The target is a DUF6950 family protein from the Rhizobium/Agrobacterium group: MTGSLEDALRAHIEATGTTPCEWGKSDCTSFAAAWIETVHGRPVKRPRWKSKERAMALIKKRGSLLDLWSDVLGDFGLLRGMDGMVPEPGDVGLINTHLAGVVGGIFVKPHLFAWRGEPFGTRLMHIRSFEAFWSIR

The starting binder is a 118-residue nanobody: EVQLQASGGGLVQPGGSLRLSCAASGITSSLYLLSWYRQAPGKQREVVATIDNLGDTDYQDSVEGRFTISRDMAKNTVYLQMNSLKPEDTAVYFCNAFPLEDLRTDYWGQGTQVTVSS

In silico complex, binder last:
């Protein structure tokens, strides 16, 4: 990883810092997808939605948020982290929260996660575990 | 540069209380995370409580309901109020800051010893 990647990550997080979380535009999936597009310079082909209800329906159709992200990121060409590996800064992934269930975001450090939650803003959260991660490389 | 100075540790009986303080300076980012960690002998350092720039808090399960993290914005100080202390809370406590300005670096205070023993 390079200083330029970390500068880009900081800029991405700062750019979304206080904006409201809007389903389909600035939700957790959109936050990670925009980051991947920034790093790789090409679009992430993925389902779109304009409401929470539509997002949940699409996720349920795929099985889970993990299944959706596995399909989308696998098709994009990102490698999923293996058991025993830890995420690196810039990697995207999923964590399980008690209040919001499984949510997506970007790792800043192996145990520090940037994510967007209702109603506002991008947050930094210390995490004890994750559901999955994919290398941003 | 971010600098952190922790204080307030000591020896206390089970069921007692202590309040840790961490004076923080040099944080200029509008996005940041402030935390208390602890390290017991022979164990890895673990996060105990966090507070973000919006005031939202999070706690390790073993301390929730007993410990409260808070901050005083005017004094640039973060606190950990520890109530109903148990022998297993014995550890060196560290404050930590992660300002968004530098994603590579956490900033750590000196540790302060908390000992809970009858």
């Amino acid at each position: 990883m390079t200083g330029s990647l970390e500068d880009a990550l900081r800029a991405h997080i700062e750019a979304t810092g206080t904006t409201p979380c809007e389903w389909g535009k600035s939700d957790c999936t959109s936050f990670a997808a925009a980051w991947i597009e920034t790093v790789h310079g090409r679009p992430v082909k993925r389902p779109r939605w304009k409401s929470k209800e539509r997002a949940m329906a699409l996720i349920k159709k795929r099985g889970s948020l993990l299944d959706l992200w596995s399909d989308v990121l696998g098709d994009f060409g990102l490698l999923r982290g293996m058991d025993g590996m830890v995420p690196e800064p810039g990697d995207v992934g999923l964590i399980n929260t008690h209040l919001a269930g499984v949510v997506g975001g970007i790792f800043v450090k192996p145990h520090l996660f940037a994510w967007r939650g209702e109603p506002f803003g991008t947050r930094l959260m210390h995490i004890r575990s994750f559901e999955a991660f994919w290398s941003i490389r | 540069e971010v600098q952190l100075q922790a204080s307030g540790g000591g020896l206390v009986q089970p069921g007692g209380s202590l309040r840790l303080s961490c004076a923080a300076s040099g944080i200029t980012s509008s996005l940041y995370l402030l935390s208390w960690y602890r390290q017991a002998p022979g164990k890895q350092r673990e996060v105990v409580a966090t507070i973000d720039n919006l005031g939202d808090t999070d706690y390790q399960d073993s301390v929730e309901g007993r410990f409260t993290i808070s901050r005083d914005m005017a004094k640039n100080t973060v606190y950990l109020q520890m109530n109903s202390l148990k022998p297993e809370d014995t550890a060196v406590y560290f404050c930590n800051a992660f300002p968004l300005e530098d994603l590579r670096t956490d900033y750590w205070g000196q540790g302060t010893q908390v000992t809970v023993s009858s």

The site spans a target helix (E6 to E14), strand residues (V108, K109, L112 and R123 to H126) and neighbouring loops. The binder's CDR3 lies against the helix and strands, CDR1 meets target I13 and G17, and CDR2 forms salt bridges with target R123 and R128. Numbering is sequential along each chain, not an antibody scheme. Every structure and binding outcome here is predicted, not measured.

Each candidate is compared with the baseline, the best design so far.

## L103P

Binder L103, in CDR3, rests against target E6, L9, R10 and V108. Does L103P hurt predicted binding?

Prediction: Yes, it hurts. No reliable bound structure emerges. Proline shortens the side chain's reach and constrains the backbone, and either could unseat the loop.

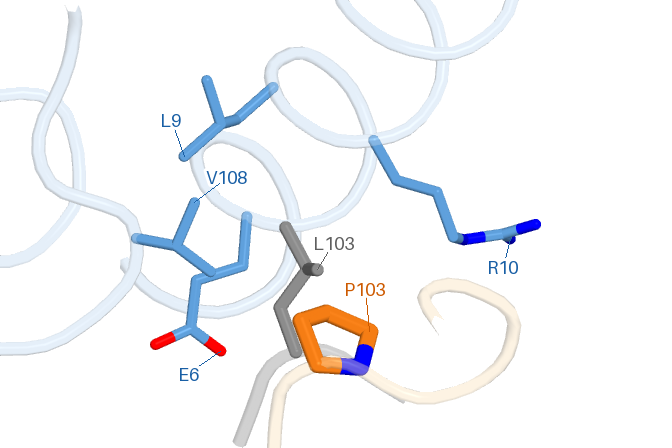
L103P beside target E6, L9, R10 and V108, with the old side chain gray, the new one orange and target residues blue. Throughout, dashed lines are the polar contacts of just the one model drawn; the text goes by what most predictions agree on, which may be fewer bonds.

## L33R

Binder L33, in CDR1, only grazes target L112, L124 and H126. Is the L33R candidate predicted to bind more strongly?

Prediction: No, it appears to bind far more weakly, and its placement is uncertain. A long, charged arginine probably fits poorly beside the target's leucines.

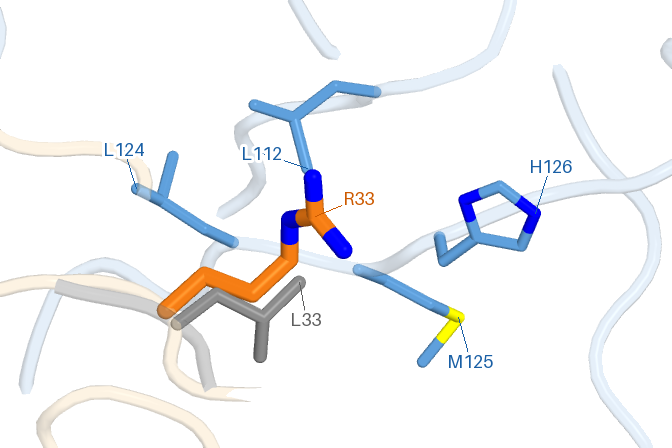
L33R with target L112, L124, M125 and H126.

## L100H

Binder L100, in CDR3, lies along the target helix at R10, I13 and E14. True or false: L100H weakens predicted binding.

Prediction: True, it becomes weaker, with no dependable model of the complex. The more polar histidine may be a poor partner for target I13 and the hydrocarbon stems of its charged neighbours.

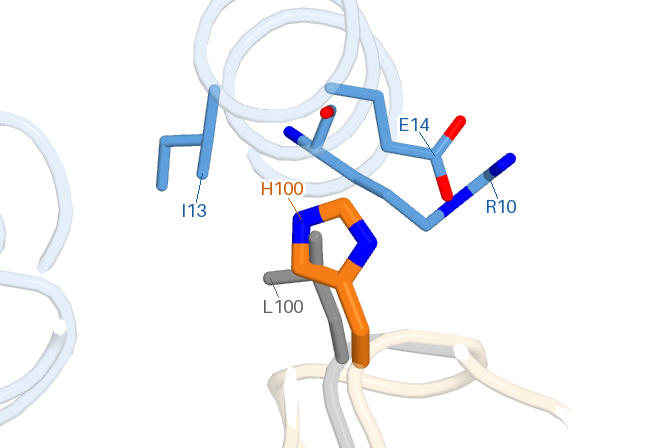
L100H with target R10, I13 and E14.

## L33I

Binder L33 sits lightly against target L112, L124 and H126. Does L33I, a swap to its isomer, hurt predicted binding?

Prediction: Yes, it hurts, and the binder cannot be placed with confidence. Isoleucine is also hydrophobic, so the likely problem is shape, since it branches closer to the backbone.

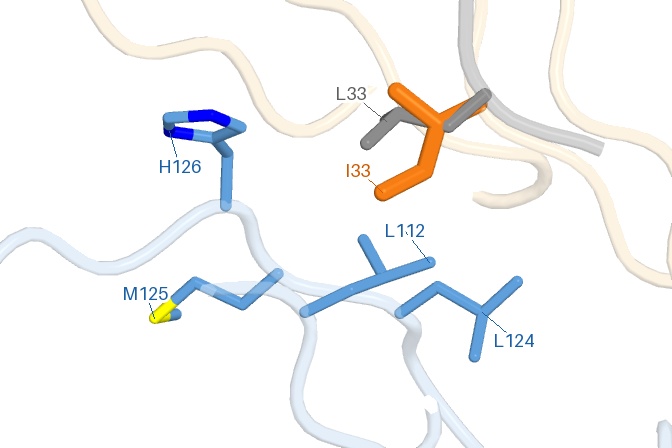
L33I with target L112, L124, M125 and H126.

## L33T

L33T puts a small polar residue where the binder's leucine brushes target L112, L124 and H126. Is this candidate predicted to bind more strongly?

Prediction: No, it appears to bind more weakly. The bound arrangement is unresolved. Threonine branches early, like isoleucine, and offers less nonpolar surface, so it may fill the space poorly.

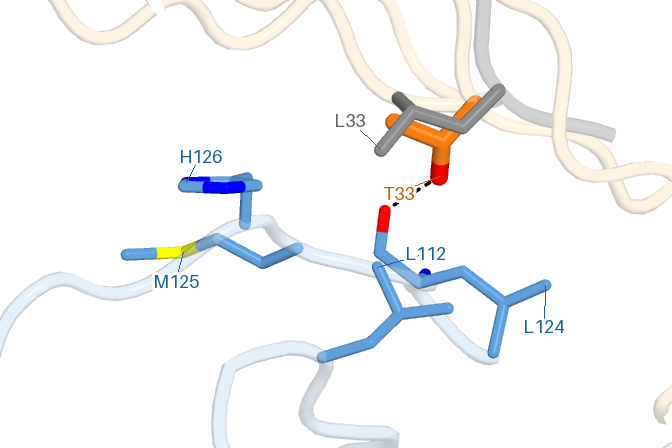
L33T with target L112, L124, M125 and H126.

## Y59F

Binder Y59, in CDR2, has marginal contact with target R128. True or false: removing its hydroxyl through Y59F weakens predicted binding.

Prediction: False; binding barely shifts. F59 makes a backbone hydrogen bond to target R128, which needs no particular side chain. The hydroxyl seems dispensable, but the baseline keeps tyrosine.

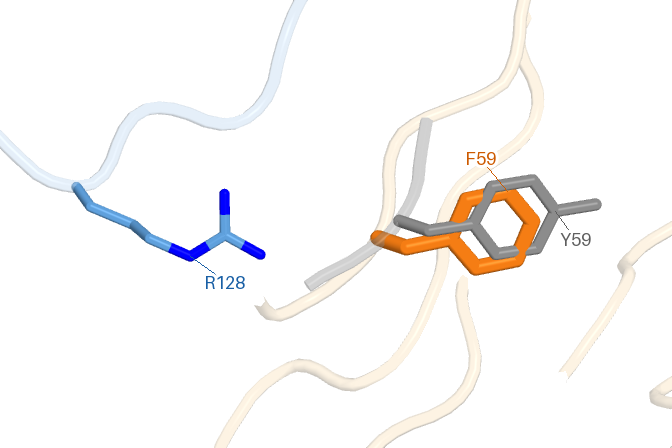
Y59F with target R128.

## L33G

L33G removes the binder side chain that skims target L112, L124 and H126. Does it hurt predicted binding?

Prediction: Yes, it hurts, leaving no trustworthy pose. With arginine, isoleucine and threonine also worse, leucine's particular shape seems to matter, perhaps by supporting nearby binder loops. Its faint target contacts do not explain this sensitivity.

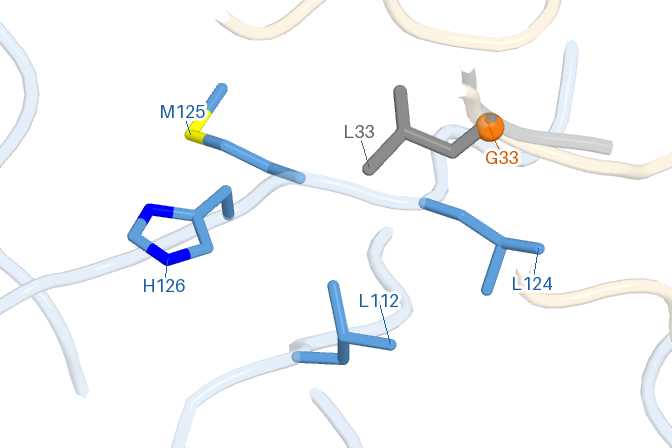
L33G with target L112, L124, M125 and H126.

## T105Q

Binder T105, in CDR3, scarcely reaches target K109. Is the T105Q candidate predicted to bind more strongly?

Prediction: No, it appears comparable. The longer glutamine makes equally little contact, suggesting a peripheral position. The starting design remains the baseline.

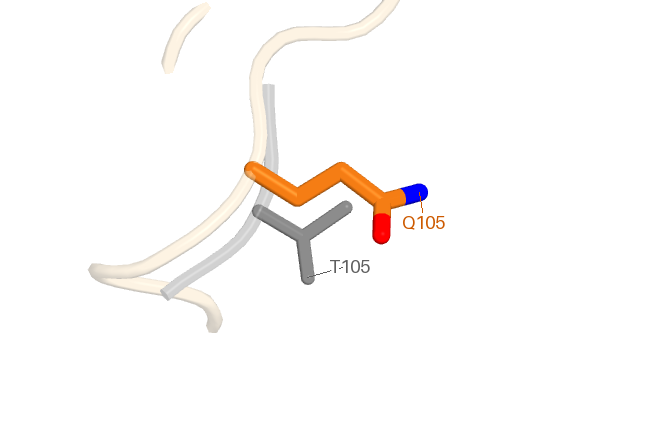
T105Q, with no target residue near enough to draw.

## L54Y

Binder L54, in CDR2, makes only glancing contact with target R123. True or false: L54Y weakens predicted binding.

Prediction: False, it becomes far stronger, and this candidate is the new baseline. Y54 packs against target T18, F120, G121, T122 and R123, and hydrogen-bonds to the backbone of G121 and T122. Tyrosine probably suits these loops by pairing a broad ring with a hydroxyl that reaches exposed backbone. Elsewhere, binder L31 gains contact with target T122 and binder D56 with target F120, while binder L100 loses target R10.

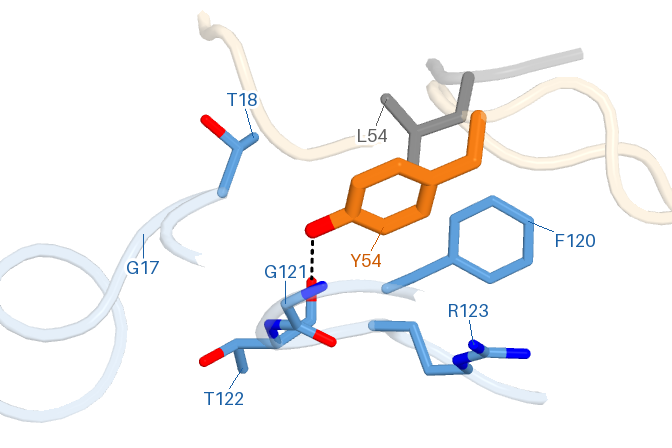
L54Y with target G17, T18 and F120 to R123.

## L31F

Binder L31, in CDR1, now nestles against target I13, G17 and T122. Does L31F hurt predicted binding?

Prediction: Yes, it hurts badly, and no convincing complex forms in the model. Target G17 has no side chain and allows a close approach, which may leave too little room for a rigid phenyl ring.

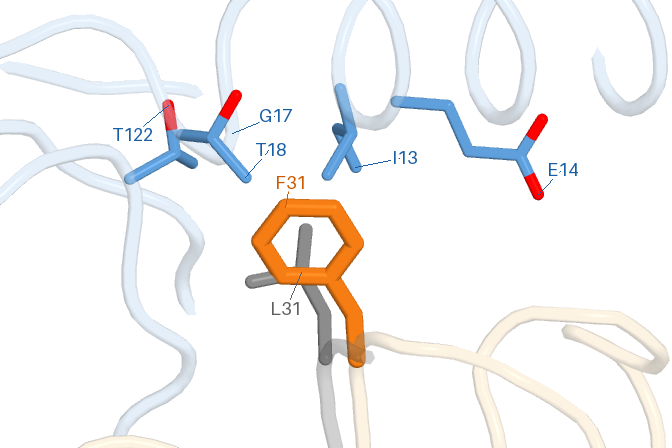
L31F with target I13, E14, G17, T18 and T122.

## Y54W

Binder Y54 contacts target T18 and F120 to R123, with hydrogen bonds to the loop backbone. Is the Y54W candidate predicted to bind more strongly?

Prediction: No, it appears to bind more weakly. Tryptophan keeps the hydrogen bond to target T122 but loses the one to G121, and packs only against F120 and G121. Binder L31 also loses target T122. The larger ring seems to match this surface less closely.

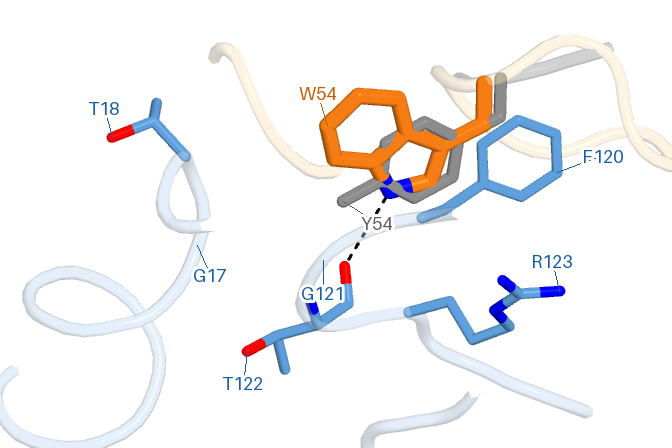
Y54W with target G17, T18 and F120 to R123.

## D106H

Binder D106, in CDR3, forms a salt bridge with target K109. True or false: D106H weakens predicted binding.

Prediction: True, it becomes weaker. Histidine still touches the lysine, but the charge pairing is gone. That loss apparently outweighs the return of binder L100 to target R10 and a new backbone hydrogen bond from binder R104 to target K109.

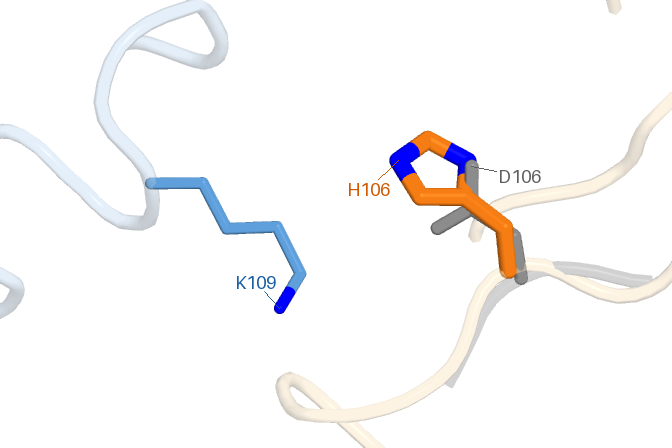
D106H with target K109.

## L103M

Binder L103 lies between target V108 and helix residues E6, L9 and R10. Does L103M hurt predicted binding?

Prediction: No, binding is essentially unchanged. Methionine retains target L9, R10 and V108 but not E6, and binder L31 loses target I13 and T122. A flexible hydrophobic chain seems an adequate substitute, though it is not carried forward.

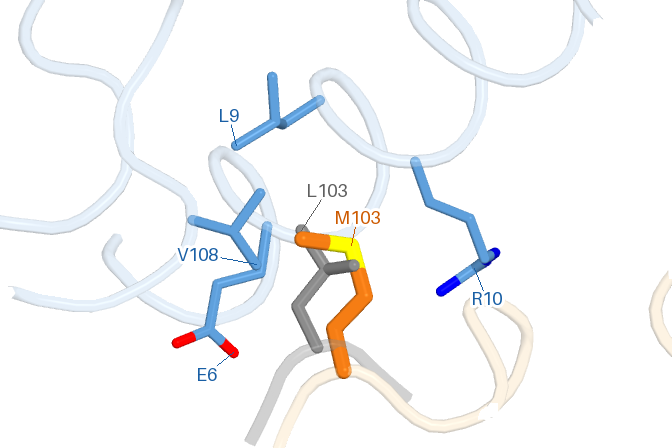
L103M with target E6, L9, R10 and V108.

## E101R

Binder E101, in CDR3, hardly contacts target R10. Is the charge-reversed E101R candidate predicted to bind more strongly?

Prediction: No, it appears comparable, and the baseline stands. Arginine likewise only brushes target R10, so charge here probably matters little.

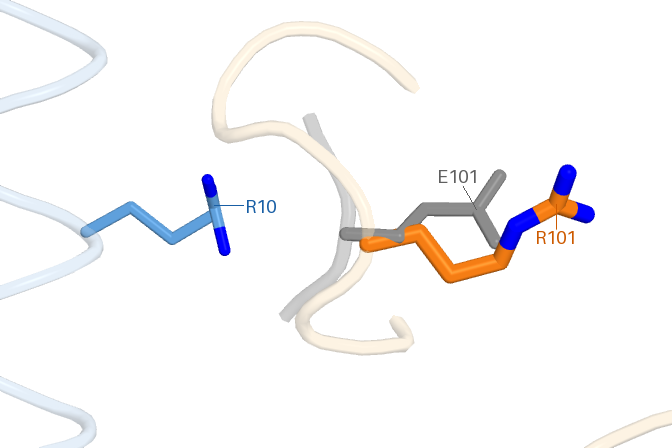
E101R with target R10.

## Y32Q

Binder Y32, in CDR1, just reaches target L124. True or false: Y32Q weakens predicted binding.

Prediction: True, it becomes far weaker. Glutamine packs against target L124 and binder L100 regains target R10, but binder L31 leaves target G17. These shifts hardly explain so large a drop; the tyrosine ring may help hold CDR1 in shape.

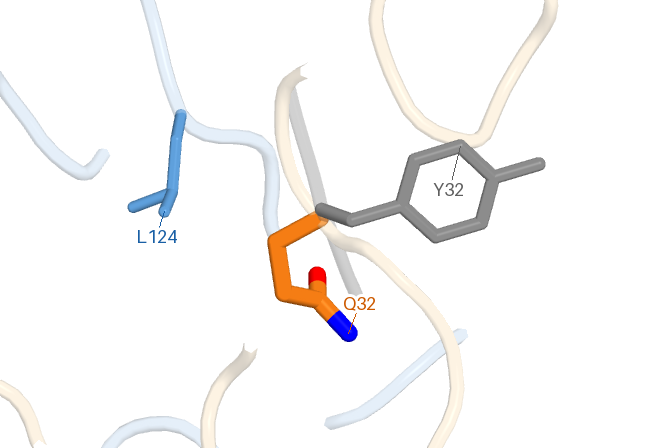
Y32Q with target L124.

## D56E

Binder D56, in CDR2, touches target F120 and forms a salt bridge with target R123. Does D56E hurt predicted binding?

Prediction: No, it helps, and the mutation joins L54Y in the baseline. E56 packs against both target residues without the salt bridge, while binder Y59 gains a backbone hydrogen bond to target R128. The extra methylene may let CDR2 settle more comfortably.

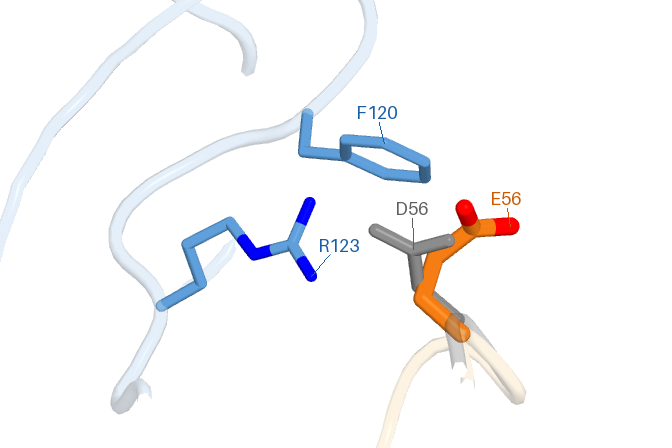
D56E with target F120 and R123.

## L103I

In this baseline, binder L103 contacts target L9, R10 and V108. Is the L103I candidate predicted to bind more strongly?

Prediction: Yes, it appears to bind more strongly and becomes the baseline. Isoleucine keeps those contacts and adds target E6. Binder R104 moves its salt bridge from target E6 to D7 and hydrogen-bonds to target S4. Binder L100 regains target R10, though binder Y59 loses its bond to target R128. Earlier branching may seat CDR3 better along the helix, with hydrophobic reach that methionine shares and proline lacks.

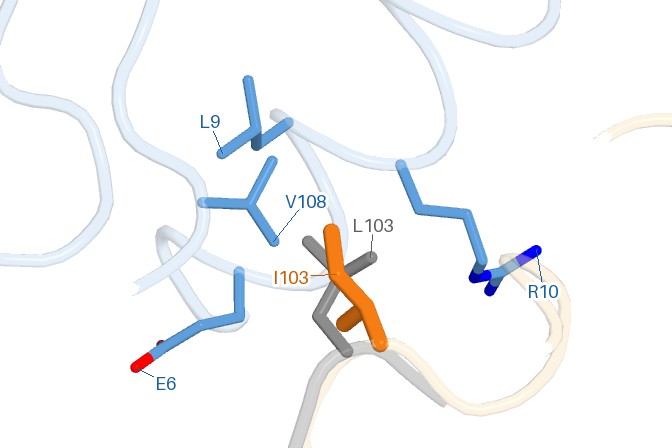
L103I with target E6, L9, R10 and V108.

## Y32I

Binder Y32 still has only faint contact with target L124. True or false: Y32I weakens predicted binding.

Prediction: True, it becomes far weaker. Isoleucine also just grazes target L124. Binder L31, L100 and R104 lose target G17, R10 and S4, respectively. Binder L33 gains target M125, and binder R104 bonds to the target's G3 backbone and pairs with its E6. Both the polar and the hydrophobic replacement separate binder L31 from target G17, suggesting that tyrosine supports CDR1.

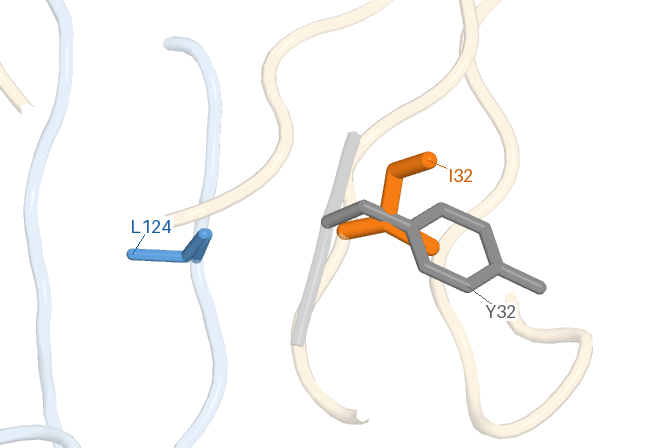
Y32I with target L124.

## Which design comes out best?

The best design carries L54Y, D56E and L103I. Its interface is confidently modelled, and it is predicted to bind far better than the start.

Its sequence is: EVQLQASGGGLVQPGGSLRLSCAASGITSSLYLLSWYRQAPGKQREVVATIDNYGETDYQDSVEGRFTISRDMAKNTVYLQMNSLKPEDTAVYFCNAFPLEDIRTDYWGQGTQVTVSS

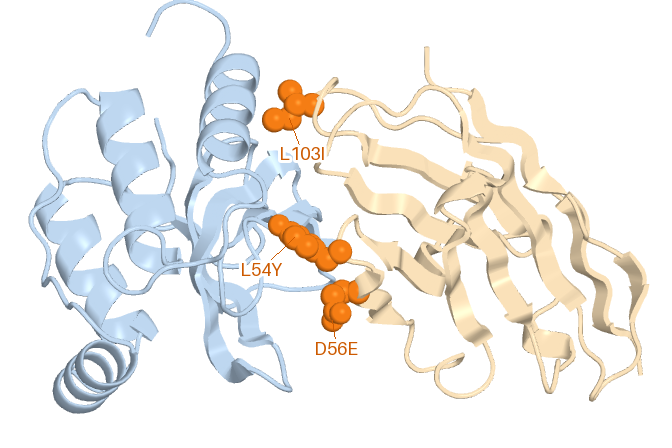
The whole final complex, with the target pale blue, the binder pale orange and the side chains changed by L54Y, D56E and L103I as orange spheres.

## What does this target want from a binder?

The predictions favor tyrosine at binder position 54, the largest gain, where it covers the target loop from F120 to R123 and bonds to its backbone. Nearby, they prefer glutamate to aspartate at binder position 56.

Along the target helix and adjoining loop, they favor aliphatic binder side chains: L31, L100 and isoleucine at 103, where leucine and methionine also serve. Binder F98 and V47 cover the target strands, though neither is tested by mutation.

Acidic binder residues meet the target's positive charges. Binder D106 pairs with target K109 and is preferred to histidine, while binder D52 and D58, both untested, pair with target R123 and R128 in the final model.

The predictions also favor keeping binder Y32 and L33, where every replacement does worse despite their light contact with the target. Binder positions 59, 101 and 105 tolerate the mutations tried. The other changes to avoid in the binder are proline at 103, histidine at 100, phenylalanine at 31 and tryptophan in place of Y54.